The target is a Dabb family protein from Saccharopolyspora.

Target sequence: MKHRVHPQDGEVLMTLQHVVAFRFGNEPTDDQLAEMRAGIESLTTIGEARTIRFGPDLTGQRTRGYSHLLLMEFDDEQSLQRYQRDPVHQRFAAWIAAHDVTLLVFDYHLDDRTIIWPKD

Starting minibinder sequence: GREERLRRALRILEEALEKVESEEEAEALRRVVFRLFRASGGRPSPIRLAYIDLYFRIVMRLAELKAQ

Here is the predicted structure of the unmutated complex.
């Protein structure tokens, strides 16, 4: 017997998902990758995000040159805005600007309208 | 020990940043701090985060100096 929890029947957290993909203009050096990871680590000190996940693309397929993905969860838009205004975030943004990194950014709500479960 | 030496270096480098007035000075400081935050290891720690914070403060200062 299998039990499956549908989003409406289970514990679905009402959070804001902040998704960022990174594309370097040129192949990054090992030093630049260390800087990027350190910059992401620094974002943990802001204290607004519930979770932070960051890592490289595995396969290189259909990525359009984007190589790394950052996933963050916030309580709401106000929490995201406080995070974005924080000096730590702004200093990392300065690094992004200095290194010709293109960002693709999605912000969406995780709620019962954004999760589709197959019916058992 | 090693952590104490890193904390002493951190204070000296923070003071040096307050005195930076040129791109050349900021870039030199950036390179020194980069090597030191790498030496703090890959494990999370308050001292590692403090060096990372200093590093990105230097990055911001450098951007400001380049805009002048």
């Amino acid at each position: 017997m299998k039990h499956r929890v549908h989003p409406q029947d289970g514990e679905v957290l009402m959070t804001l998902q902040h998704v960022v993909a990174f594309r370097f203009g040129n192949e990054p050096t090992d030093d630049q990758l260390a800087e990027m990871r350190a910059g992401i680590e620094s974002l943990t000190t802001i204290g607004e995000a519930r979770t932070i996940r960051f890592g490289p693309d595995l396969t290189g397929q259909r990525t359009r040159g984007y190589s790394h993905l950052l996933l963050m969860e916030f309580d709401d838009e106000q929490s995201l805005q406080r995070y974005q205004r924080d000096p730590v975030h702004q200093r990392f943004a300065a690094w992004i600007a200095a290194h010709d990194v293109t960002l693709l950014v999605f912000d969406y709500h995780l709620d019962d309208r954004t999760i589709i479960w197959p019916k058992d | 020990g090693r952590e104490e030496r890193l904390r002493r270096a951190l204070r000296i480098l923070e003071e040096a940043l307050e005195k930076v007035e040129s791109e050349e000075e900021a870039e030199a400081l950036r390179r020194v701090v980069f090597r030191l935050f790498r030496a703090s290891g890959g494990r999370p720690s308050p001292i590692r985060l403090a060096y990372i914070d200093l590093y990105f403060r230097i990055v911001m200062r450098l951007a400001e100096l380049k805009a002048q």

Every structure and binding outcome here is a computed prediction, and none has been measured.

Does the binder variant S40T+L49R+I52L+Y55F show enhanced predicted affinity over the start? Yes, enhanced, and it becomes the working design. On binder helix 3, L52 keeps isoleucine's contacts with target A38 and E41 and also reaches S42, perhaps a better fit. R49 stays against target T45 but leaves E41, while F55 rests on target E35 without tyrosine's hydrogen bond. Binder position 40 has no steady contact. Elsewhere, binder F34 trades target D31 for A38, and binder D53 loses its salt bridge to target R91. No single edit can take the credit.

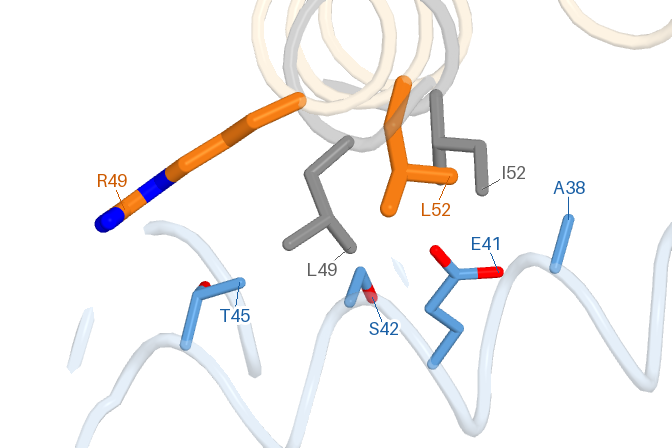
I52L and L49R beside target A38, E41, S42 and T45, with old side chains gray, new ones orange and target residues blue. The close-ups each come from a single predicted structure, whose polar contacts are dashed; the discussion ignores those that don't recur across predictions.

What is the expected effect of R30K+F34R+R48Y+F56T on binding? It is expected to diminish binding greatly, and the edits are dropped. In the working design, R30 and R48 form salt bridges with target E35 and E41, F34 covers target A34, E35 and A38, and F56 nestles among target A38, G39, R91, F92 and W95. The variant cannot be placed reliably, plausibly because it gives up both phenylalanine rings and a charge pair.

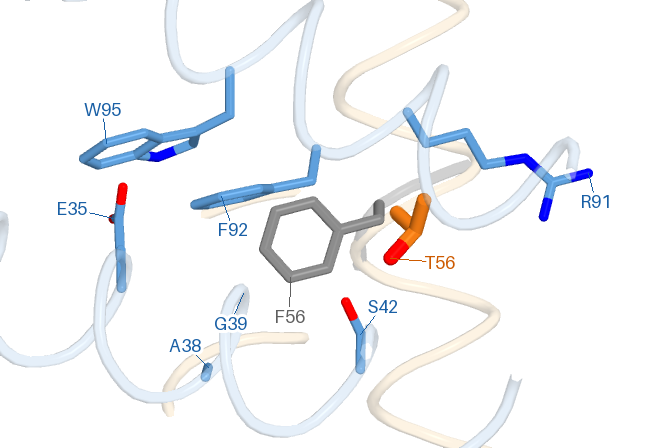
F56T overlaid on the earlier pose, near target A38, G39, R91, F92 and W95.

Is the R38H+A63V variant a weaker or stronger partner for the target? Weaker, the prediction suggests, so the working design stands. Binder R38 pairs with target D31, whereas the shorter, mostly neutral histidine finds no steady partner. V63 presses on target A94, which alanine only grazes, but binder V59 loses its own contact there. Either loss could matter.

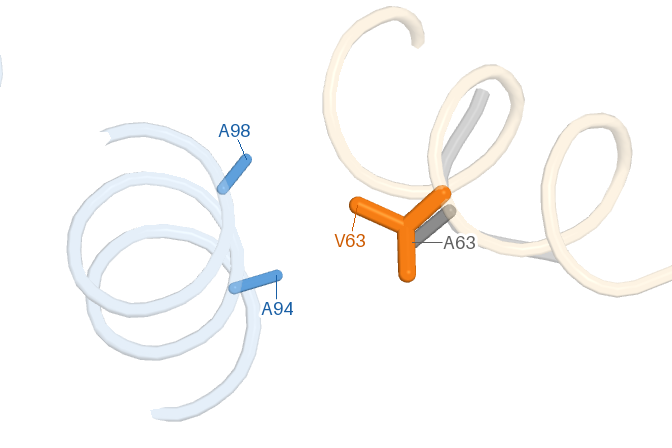
A63V beside target A94 and A98.

Is predicted binding diminished in the F34A+L52A variant? Yes, sharply, and it is set aside. Binder F34 and L52 together cover the target helix from A34 to S42, meeting at A38. With alanines, no dependable binding arrangement emerges, probably because methyl groups bury too little of that surface.

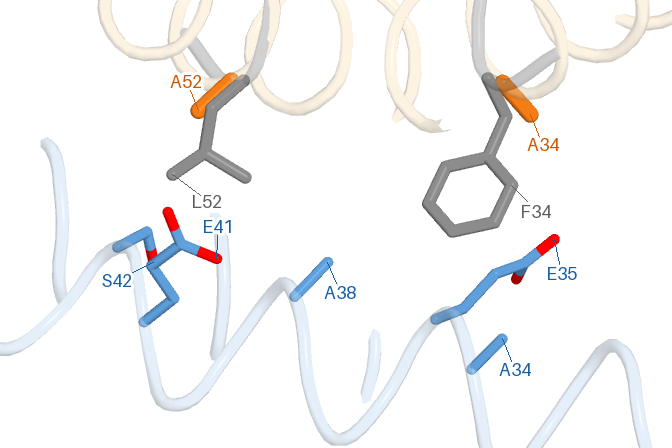
L52A and F34A overlaid on the earlier pose, with target A34, E35, A38, E41 and S42.

Might R57K+V59M make this a weaker binder? Yes, a much weaker one is predicted, and neither edit stays. Binder R57 lies against target R91, and V59 against target A94 and W95, but the variant's placement is uncertain. Although both edits look conservative, lysine lacks arginine's flat end and methionine is longer than valine, so shape may matter here.

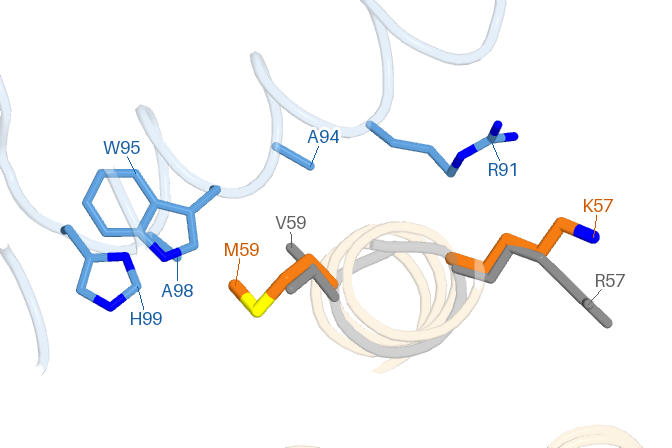
V59M and R57K near target R91, A94 and W95.

Does R38Y+R49L enhance predicted affinity over the working design? No, it diminishes it greatly, and the pair is discarded. Y38 merely brushes target A34, in place of arginine's salt bridge to target D31. L49 still touches target T45, and binder D53 regains its bridge to target R91. Removing positive charges near an acidic stretch of the target may outweigh that gain.

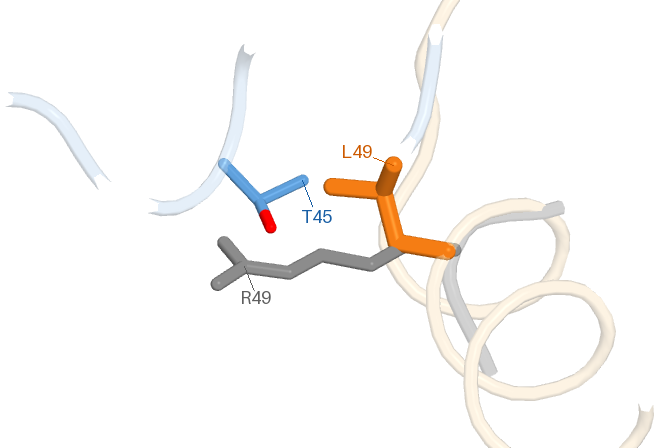
R49L beside target T45.

What should we expect F56Y+M60Q to do to binding? A large loss is expected, so the working design is unchanged. Binder F56 sits between target helices, against A38 and G39 on one and R91, F92 and W95 on the other, while M60 lies on target Q90, R91 and A94. The variant has no trustworthy placement. Tyrosine's hydroxyl may be hard to bury in that largely nonpolar space, though glutamine could contribute.

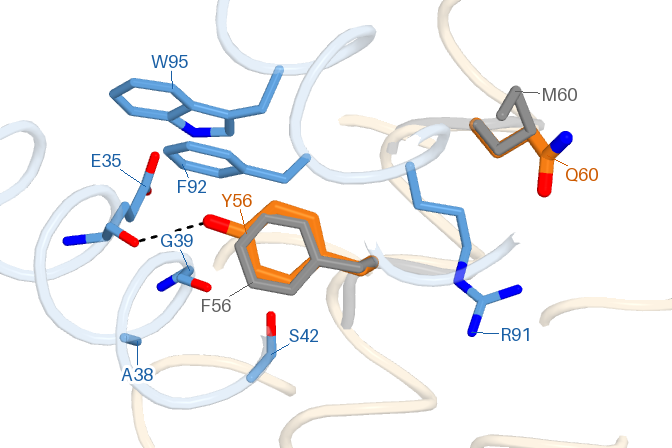
F56Y and M60Q, with target A38, G39, R91, F92 and W95.

Is R48S+L52D a weaker or stronger partner? Far weaker by prediction, and it is not kept. Serine cannot replace the salt bridge from binder R48 to target E41. Aspartate brings a negative charge where L52 touches target A38, E41 and S42. Turning attraction to E41 into repulsion could explain why no clear binding arrangement is found.

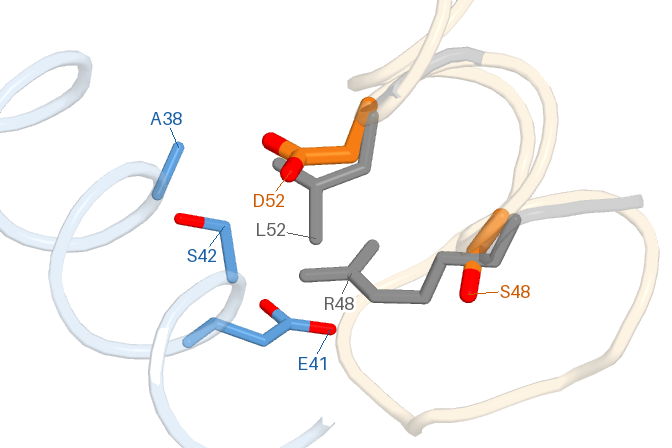
L52D and R48S overlaid on the earlier pose, beside target A38, E41 and S42.

Is binding diminished in the L6F+M60V variant? No, it is predicted to be enhanced, and both edits enter the working design. Binder position 6, on helix 1, has no steady target contact before or after. V60 keeps methionine's contact with target R91 but gives up Q90 and A94. The contacts do not explain this gain.

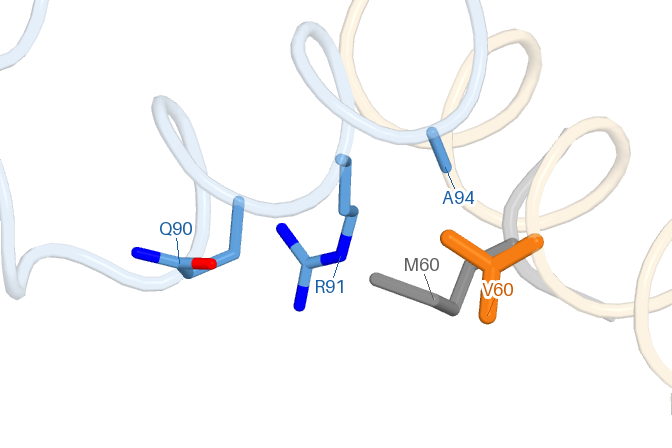
M60V beside target Q90, R91 and A94.

Would R30Y+R38E+R49P+F56Y make a weaker binder? Yes, far weaker in the prediction, and the edits are abandoned. In the working design, R30 pairs with target E35, R38 now only skims target D31 and A34, and R49 touches target T45 and hydrogen bonds to its backbone. The variant cannot be positioned with confidence. Lost positive charge, a helix-disrupting proline and a hydroxyl in the F56 site are all possible causes.

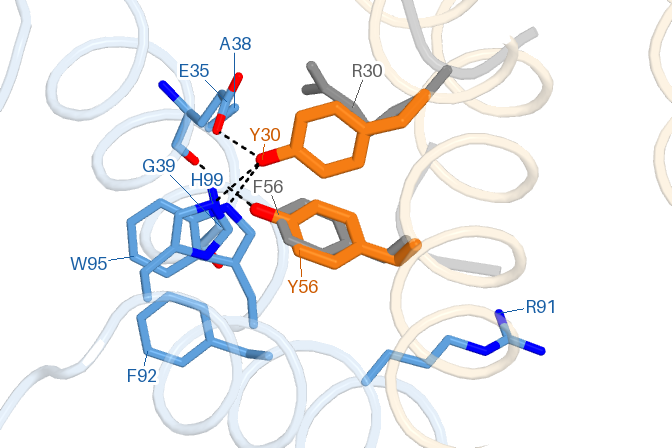
F56Y and R30Y near target E35, A38, G39, F92 and W95.

Does R7A+R49F show enhanced computed affinity? No, diminished, so the working design holds. Binder position 7 has no steady target contact either way. F49 still leans on target T45, but its ring cannot donate arginine's hydrogen bond to that backbone, which may account for part of the decline.

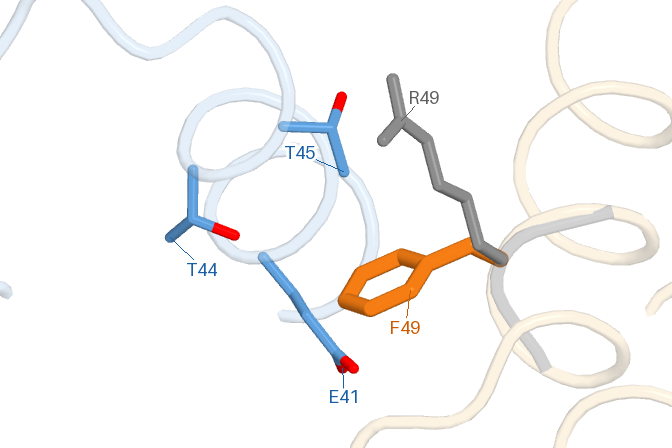
R49F near target E41, T44 and T45.

What effect is L17Y+F37Y expected to have? It is expected to enhance binding, and both edits are carried forward. On binder helix 2, Y37 preserves phenylalanine's contact with target A38 and adds packing and a hydrogen bond to target E41. A hydroxyl with a ready acceptor is the likeliest explanation, although L17Y, without steady target contact before or after, is not tested separately.

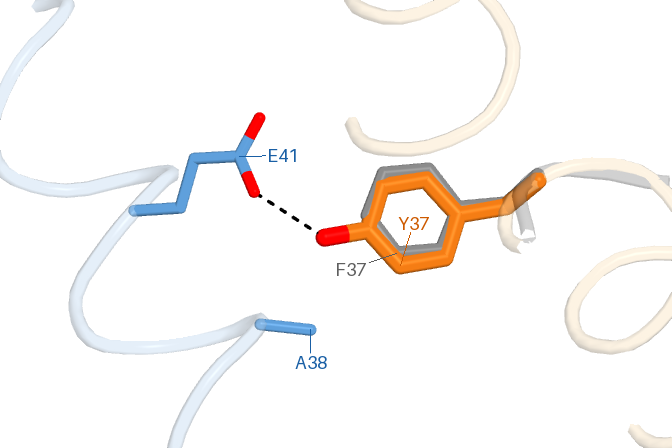
F37Y beside target A38 and E41.

Is G1S+R11A a weaker or stronger partner? Apparently neither, as predicted binding is about the same, and the working design stays. Neither binder position engages the target steadily in either version. The bridge from binder D53 to target R91, present again in the working design, disappears at no evident cost.

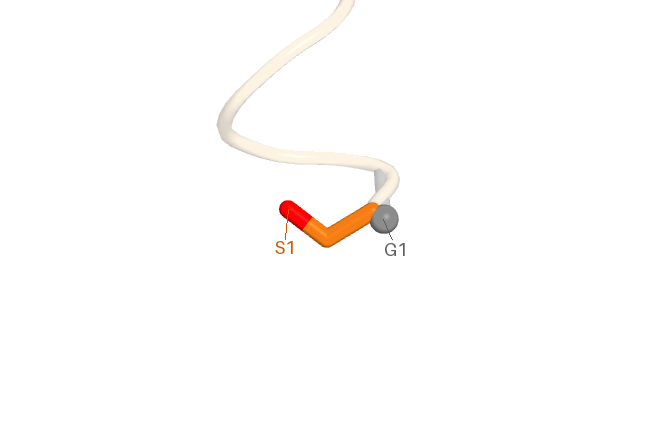
G1S, with no target residue close enough to draw.

Is modelled binding diminished by R30E+R49Y? Yes, greatly, and the pair is rejected. Binder R30 pairs with target E35, whereas E30 carries the same charge as that glutamate and makes no lasting contact. Y49 retains target T45 and adds E41. The charge reversal is a natural suspect, but losing arginine at 49 may also hurt.

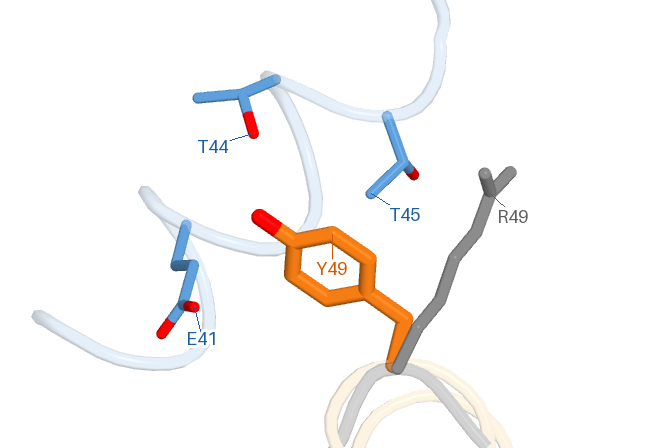
R49Y near target E41, T44 and T45.

Does F34Y+R38F+R49L+F56Y weaken the binder? Yes, predicted binding is far weaker, and nothing is adopted. The edits add hydroxyls to binder F34 and F56, both seated against target A38, and remove the arginines near target D31 and T45. No reliable complex emerges, as in the other trials containing F56Y, though none isolates that edit.

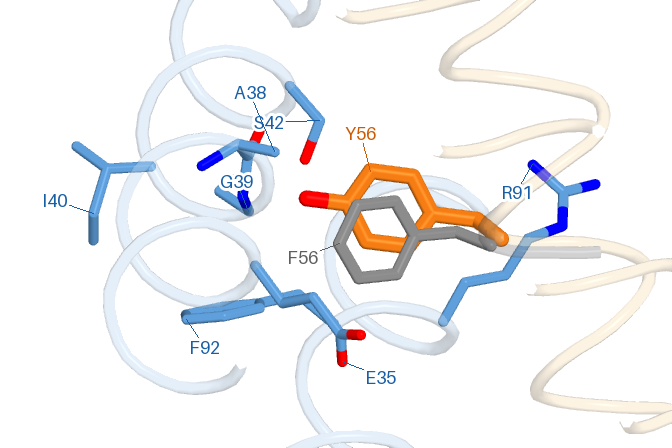
F56Y overlaid on the earlier pose, near target A38, G39, R91 and F92.

Does R5E+A39E+R49H+R61K show enhanced predicted affinity? No, comparable, so the working design is retained. H49 touches target T45 as arginine does, and binder R48 gains packing against target E41. Binder positions 5, 39 and 61 remain without steady target contacts, which may be why their edits are tolerated.

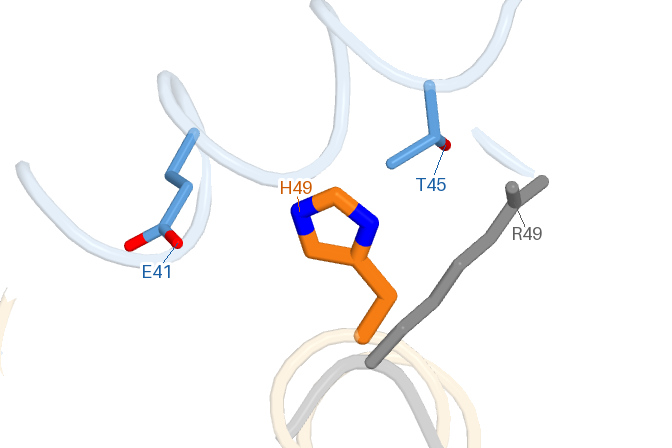
R49H beside target E41 and T45.

What is the expected effect of R11A+E24A? Essentially none is expected, and the edits are left out. Neither binder position holds a target contact before or after, so these charges seem dispensable for the interface.

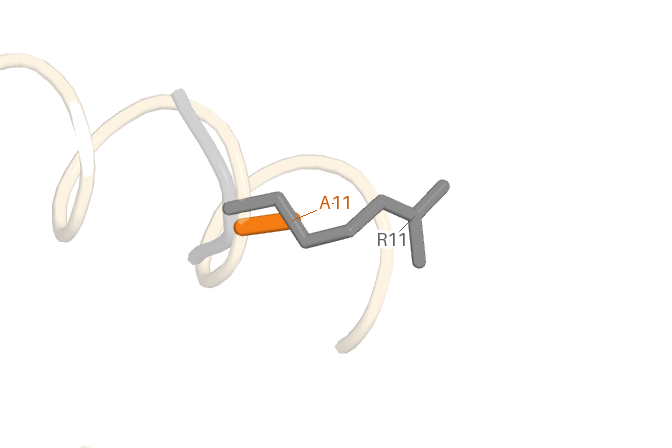
R11A, with no target residue near enough to show.

Is A16R+R49K a weaker or stronger partner? Neither, by prediction, and the working design remains. K49 keeps the positive charge and the contact with target T45, while binder position 16 stays off the interface. The bridge from binder D53 to target R91 again vanishes without a clear penalty.

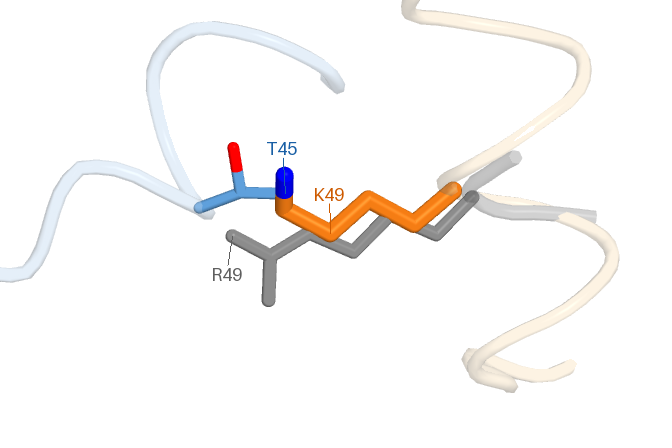
R49K beside target T45.

The best design overall carries L6F+L17Y+F37Y+S40T+L49R+I52L+Y55F+M60V. It is predicted to bind far better than the start, and its interface is modelled with confidence.

Final sequence: GREERFRRALRILEEAYEKVESEEEAEALRRVVFRLYRATGGRPSPIRRAYLDLFFRIVVRLAELKAQ

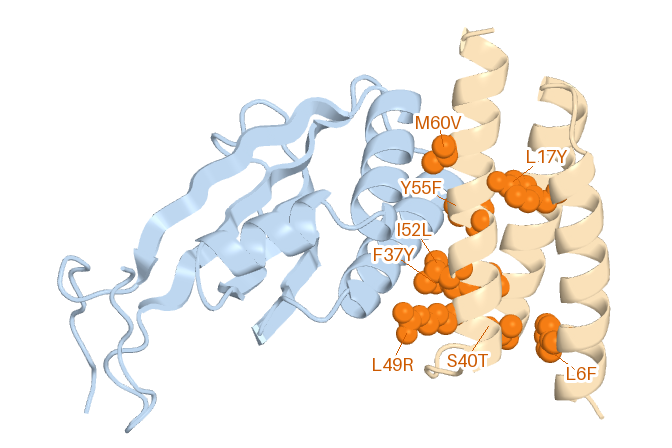
The whole final complex, with the target pale blue, the binder pale orange and side chains that differ from the start as orange spheres.

Against this target, the predictions favor a nonpolar center bordered by polar partners for the target's glutamates. At the center, binder F56 reaches between target A38 and G39 and target R91, F92 and W95. Binder F34 and L52 provide hydrophobic bulk around target A38, and F55 lays a ring on target E35. Compact valines suit binder position 59, against target A94 and W95, and position 60, which joins binder R57 against target R91.

At the border, the favored design has R30 pairing with target E35, and R48 and the Y37 hydroxyl engaging target E41. Binder position 49, beside target T45, appears to prefer arginine, lysine or histidine to leucine, phenylalanine or tyrosine. Binder R38 is worth keeping, since every variant replacing it fares worse, although its salt bridge does not persist. The bridge from binder D53 seems optional.

The predictions argue against shrinking the central side chains, putting tyrosine at binder position 56, combining lysine at 57 with methionine at 59, or placing acids opposite target E35 and E41. Because every trial combines edits, each preference for a single position remains an inference.